The target is a resolvase/invertase-type recombinase catalytic domain-containing protein from a Deltaproteobacteria bacterium, possibly just one domain of it. Its site is mostly helical, mixing hydrophobic side chains with polar and charged ones.

Target sequence: METKKLRVAIFSRLYSKDNLPIPRQKERLREEVWSRGYEIVAEFWEEDLPPDLPLEERRELKRFMTAVWNNALNIDGVFIIDFENLSLISRKEYLNLMIFFEQNDIMVITREGIYCPDEWMAGLSF

The binder is a nanobody, numbered sequentially along its chain, and starts as: QVQLQESGGGLVQAGGSLRLSCAASGSDLSGFAMGWYRQAPGKQREFVAISYFEVTAYAGSVKGRFTISRDNAKNTVYLQMNSLEPEDTAVYYCNVKMKKERYWGQGTQVTVSA

All structures and outcomes here are computed, and none has been checked by experiment.

At the start, binder Ala33, Ile50, Lys97 and Arg102 gather around target Trp69, while CDR1 and CDR3 both meet target Gln103. Each round alters the running best, initially this design.

Round 1. How does Gly35Arg, in CDR1, change predicted binding?

Result: It is predicted to bind more weakly. Gly35 only grazes target Trp69, and the variant has no reliable pose. There is probably too little room for arginine.

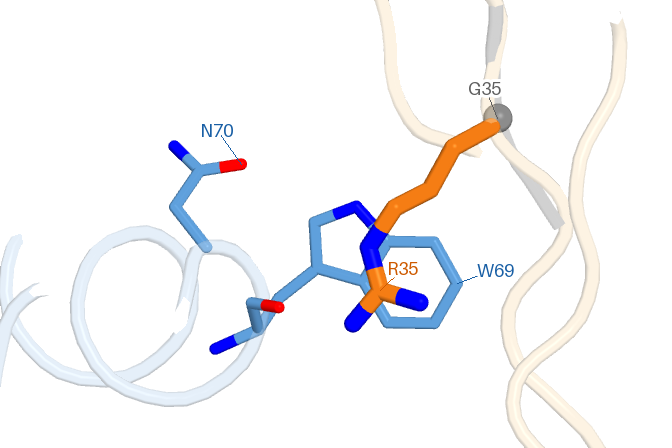
Gly35Arg overlaid on the earlier pose near target Trp69 and Asn70, with the old side chain gray, the new one orange and target residues blue. Each close-up shows one of several predicted models, with close polar atoms joined by dashes; the text follows the consensus of the predictions, so the two can differ.

Round 2. Do Gly35Ser and Asn95Gln, in CDR1 and CDR3, strengthen binding?

Result: No, predicted binding weakens. Both original residues lightly touch target Trp69, and the variant's placement is uncertain. Even modest growth may crowd this spot, though neither substitution is isolated.

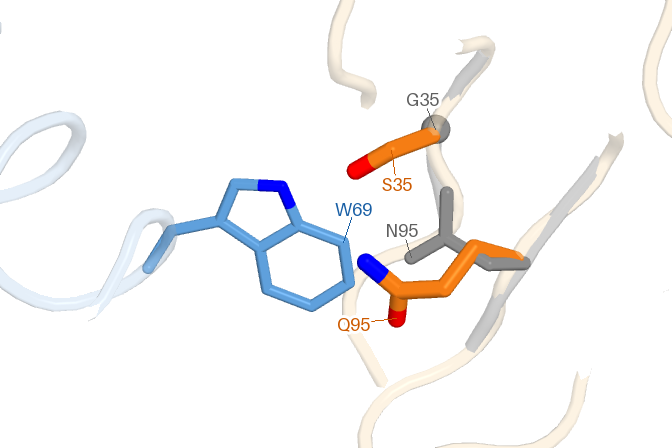
Gly35Ser and Asn95Gln overlaid on the earlier pose near target Trp69.

Round 3. With Glu54Gln, in CDR2, does the binder become less sticky?

Result: Yes, it is modelled as less sticky. Glu54 forms a salt bridge with target Lys92 but also lies near the like-charged Glu93. Glutamine removes the charge and no dependable pose emerges, suggesting that the charge helps on balance.

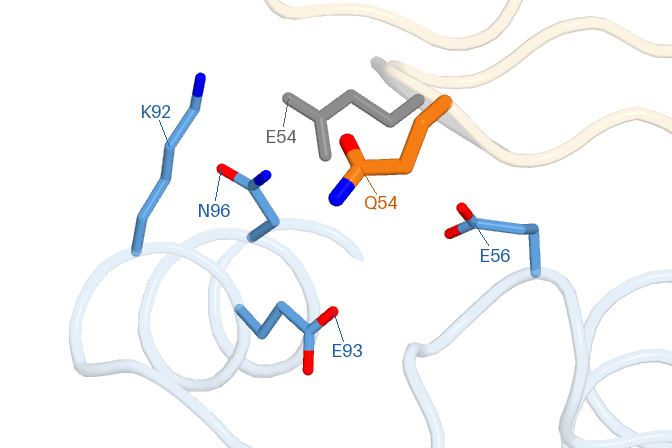
Glu54Gln with target Lys92 and Glu93.

Round 4. Is the variant with Gly31Asn in CDR1 and Lys100Gly in CDR3 a stronger binder?

Result: Yes, it is predicted to be stronger and becomes the running best. Gly31's backbone hydrogen bond to target Gln103 gives way to light contact with Ile99 and Gln103. Lys100 rests against target Asp105, whereas glycine has no steady partner. Binder Glu54 also loses its salt bridge, so that bridge is not essential. These contacts do not explain the gain.

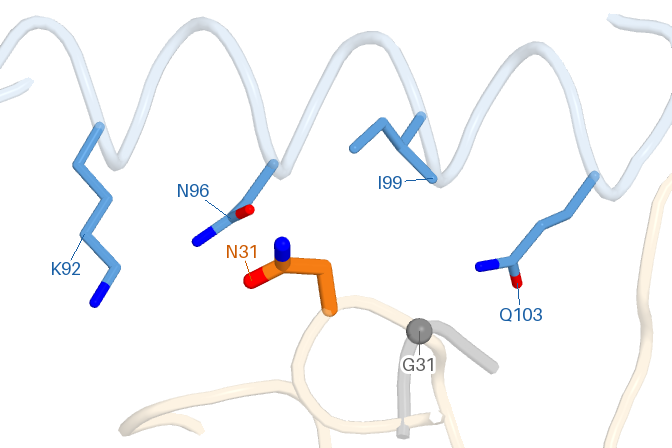
Gly31Asn with target Ile99 and Gln103.

Round 5. How does the variant with Ile50Ser in CDR2 and Lys97Thr in CDR3 compare with the running best?

Result: It is expected to bind far more weakly. Both original side chains press against target Trp69, and Lys97 also hydrogen-bonds to Asn71 and Asn104. The variant cannot be placed reliably, and its shorter side chains probably sacrifice both packing and reach.

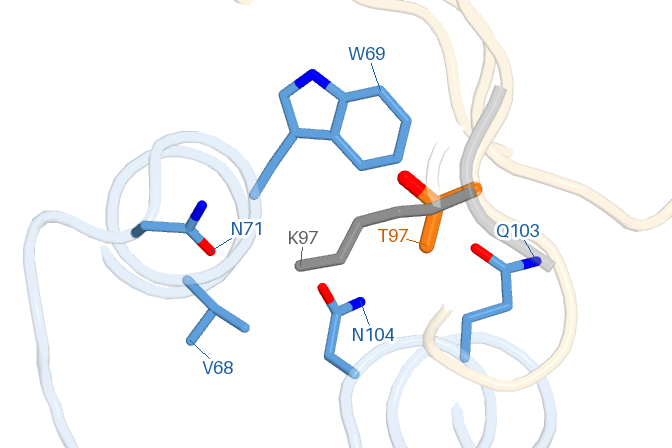
Lys97Thr overlaid on the earlier pose near target Trp69, Asn71 and Asn104.

Round 6. Do Ala33Pro and Asn95Leu, in CDR1 and CDR3, strengthen binding?

Result: No, computed binding gets much weaker. Ala33 and Asn95 both sit against target Trp69 in the running best, while the variant's pose is unresolved. Proline removes a backbone hydrogen-bond donor and leucine replaces a polar amide, and either could disturb the fit.

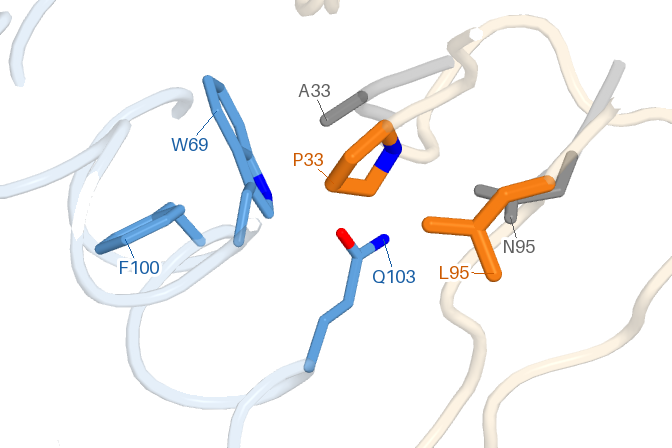
Ala33Pro and Asn95Leu with target Trp69, Phe100 and Gln103.

Round 7. Does Phe32Tyr, in CDR1, make the binder less sticky?

Result: No, it is predicted to be far stickier and becomes the running best. Phenylalanine lies against target Gln103, and tyrosine reaches Ile99 as well. Binder Ala33 gains a backbone hydrogen bond to Gln103, and Phe53 gains packing with target Met65 and Leu97. Binder Tyr52 gives up hydrogen bonds to the backbone of target Asn96 and Phe100. The added hydroxyl seems to reseat the loops favorably.

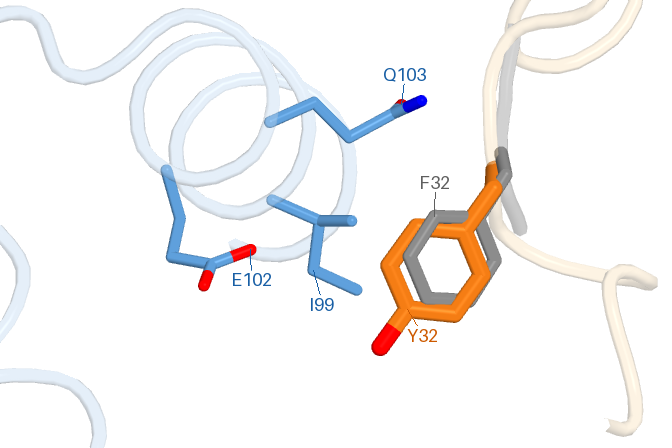
Phe32Tyr with target Ile99, Glu102 and Gln103.

Round 8. Is the variant with Tyr32Phe and Gly100Ile a stronger binder?

Result: No, it is modelled as much weaker. Binder position 32 loses target Ile99, and Ala33 loses its bond to Gln103. Gly100, which by now shares a backbone hydrogen bond with Gln103, becomes an isoleucine that only brushes target Asp105. Undoing round 7 probably hurts, and isoleucine may add to the cost.

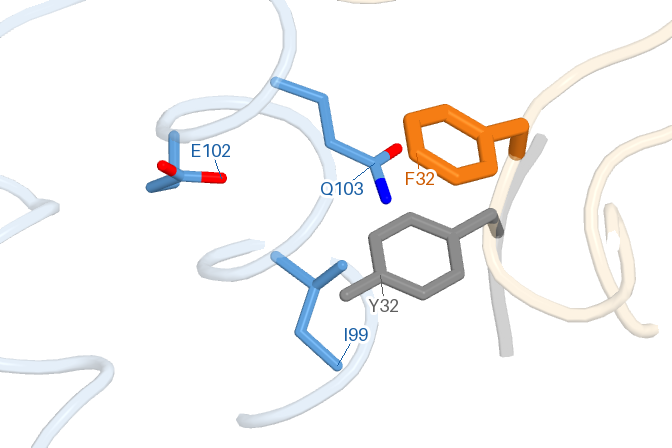
Tyr32Phe with target Ile99, Glu102 and Gln103.

Round 9. How does Val55Ile, in CDR2, change predicted binding?

Result: It is predicted to bind far more weakly. Valine nestles against target Leu55, Glu56 and Lys62, and isoleucine trades Glu56 for Met65. Further away, binder Tyr32 loses target Ile99, and Ala33 loses Phe100 and its bond to Gln103. One extra carbon appears enough to shift the binder.

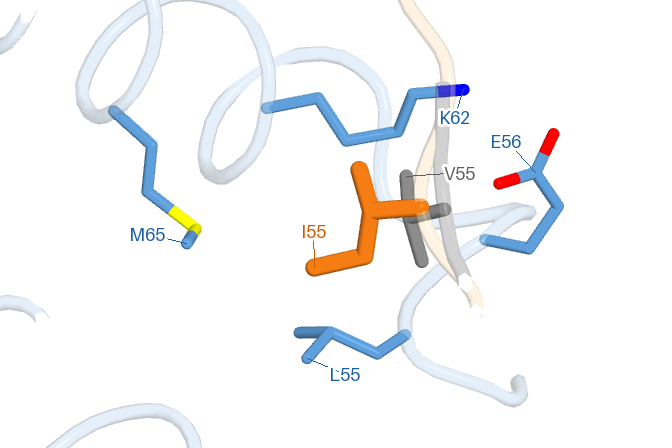
Val55Ile with target Leu55, Glu56, Lys62 and Met65.

Round 10. Do Met34Leu, in CDR1, and Gly100Arg strengthen binding?

Result: No, predicted binding falls sharply. Met34 skims target Trp69 and Gly100 bonds to the Gln103 backbone, while the variant has no trustworthy pose. The loop may need glycine's flexibility, but leucine could also be responsible.

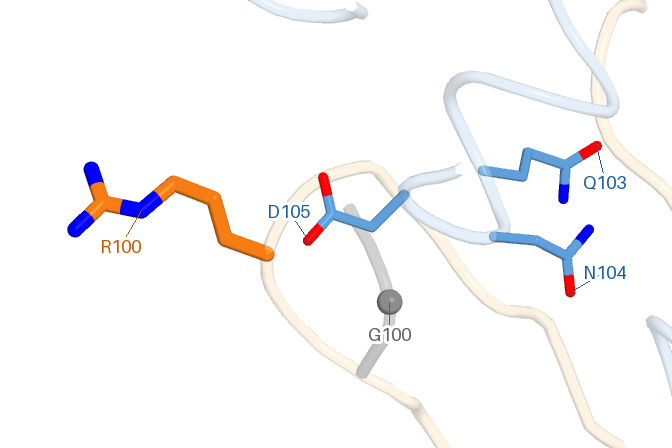
Gly100Arg overlaid on the earlier pose near target Gln103, Asn104 and Asp105.

Round 11. With Met98Ile and Gly100Arg, both in CDR3, does the binder become less sticky?

Result: Yes, it is expected to be far less sticky. Met98 has only slight contact with target Gln103, and again the pose is uncertain. Suspicion falls on the recurring arginine, although it is never tested alone.

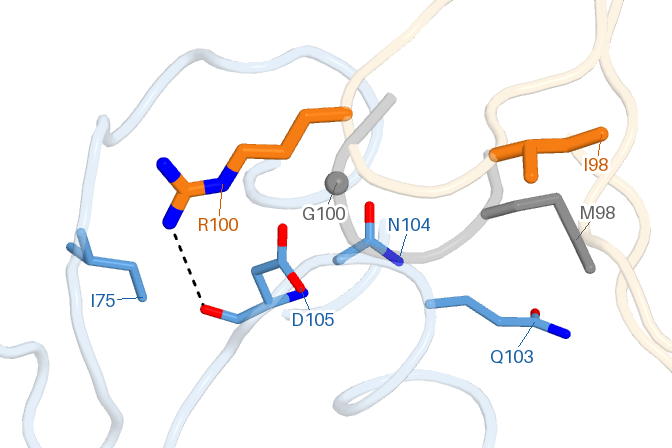
Met98Ile and Gly100Arg with target Gln103, Asn104 and Asp105.

Round 12. Is the variant with Gly100Leu and Arg102Ser, both in CDR3, a stronger binder?

Result: No, it is computed to be much weaker. The original residues hydrogen-bond to the backbone of target Gln103 and Trp69, respectively, and the variant finds no convincing placement. Leucine may restrict the loop, and serine is probably too short to stand in for arginine.

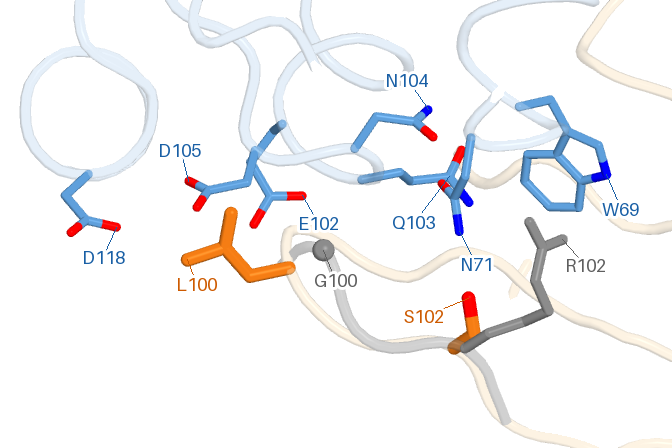
Gly100Leu and Arg102Ser overlaid on the earlier pose near target Trp69 and Gln103.

Round 13. How does the Arg102Phe variant compare with the running best?

Result: It is predicted to bind far more weakly. Phenylalanine packs against target Trp69 but cannot make arginine's hydrogen bond to its backbone. Binder Ala33 again loses target Phe100 and its bond to Gln103. Aromatic packing seems a poor replacement for this polar anchor.

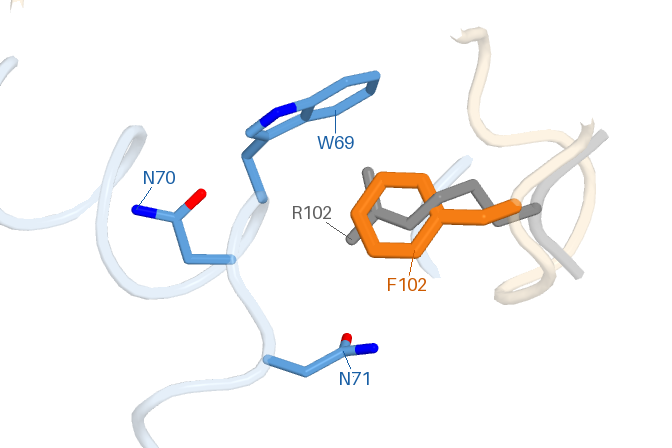
Arg102Phe with target Trp69, Asn70 and Asn71.

Round 14. Does Asn95His strengthen binding?

Result: No, modelled binding gets much weaker. Asn95 only just meets target Trp69, yet histidine leaves the pose in doubt. Like glutamine and leucine earlier, it may be too bulky for the space.

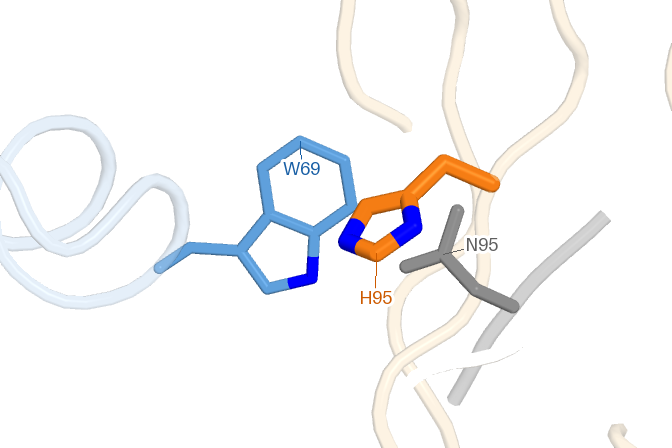
Asn95His with target Trp69.

Round 15. With Ala57Asp in CDR2 and Lys99Arg in CDR3, does the binder become less sticky?

Result: No, it is predicted to be stickier and becomes the running best. Asp57 turns a glancing contact with target Thr66 into a hydrogen bond. Arg99 keeps lysine's backbone bond to target Gln103, adding packing on Glu102 and salt bridges with Asp105 and Asp118. Its broad, positively charged tip suits that acidic patch. Binder Glu54 also regains its bridge to target Lys92. Either substitution, or both, could account for the gain.

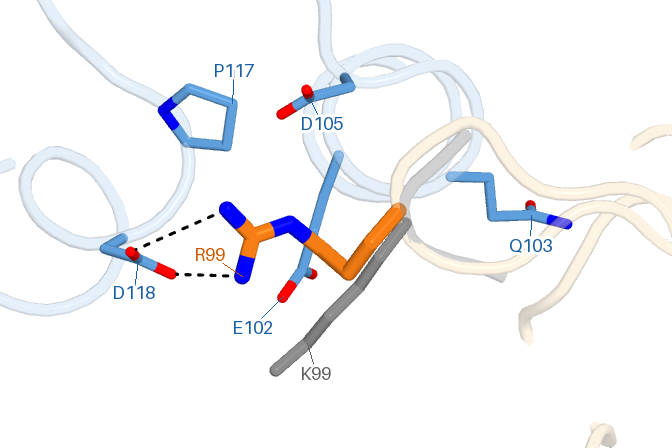
Lys99Arg with target Glu102, Gln103, Asp105 and Asp118.

Round 16. Is the variant with Arg99Lys and Arg102Asp a stronger binder?

Result: No, it is expected to be weaker. Lys99 retains the backbone bond to target Gln103 but loses both salt bridges. Asp102 drops arginine's bond to target Trp69 and only grazes Asn71. Both losses plausibly contribute.

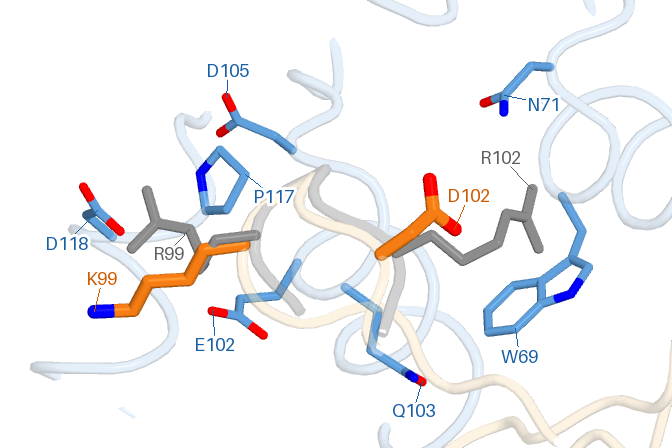
Arg99Lys and Arg102Asp with target Trp69, Asn71, Asp105 and Asp118.

The overall best comes from round 15 and carries Gly31Asn, Phe32Tyr, Ala57Asp, Lys99Arg and Lys100Gly. It has a confidently modelled interface and is predicted to bind far better than the start.

Final sequence: QVQLQESGGGLVQAGGSLRLSCAASGSDLSNYAMGWYRQAPGKQREFVAISYFEVTDYAGSVKGRFTISRDNAKNTVYLQMNSLEPEDTAVYYCNVKMRGERYWGQGTQVTVSA

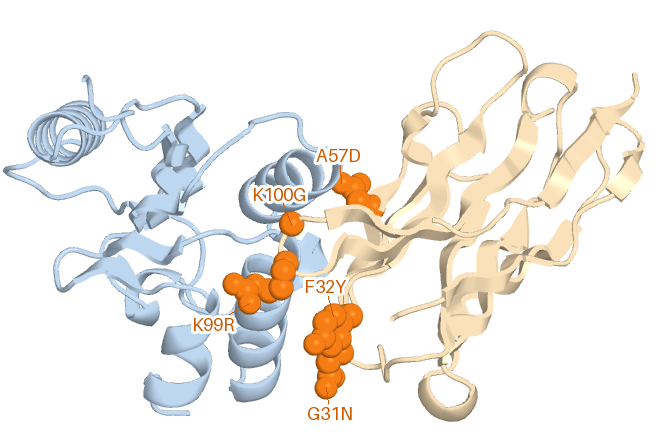
The whole final complex, with the target pale blue, the binder pale orange and side chains that differ from the start as orange spheres.

The predictions favor a snug pocket for target Trp69, lined by binder Ala33, Phe47, Ile50 and Lys97, with Arg102 donating a hydrogen bond to the tryptophan's backbone. Against target Ile99 and Gln103, they favor tyrosine at binder position 32, alongside backbone hydrogen bonds to Gln103 from Ala33, Arg99 and Gly100. In CDR2, aromatic Tyr52 and Phe53 cover hydrophobic surface, compact Val55 fits beside target Leu55, and acidic Glu54 faces target Lys92.

Arg99 at the target's acidic patch and Asp57 at target Thr66 are favored as a pair, and the support for Asn31 and Gly100 also comes only from combined substitutions. The predictions argue against added bulk at binder positions 35, 55 and 95, against neutralizing Glu54, and against trading Arg102's hydrogen bond for hydrophobic contact.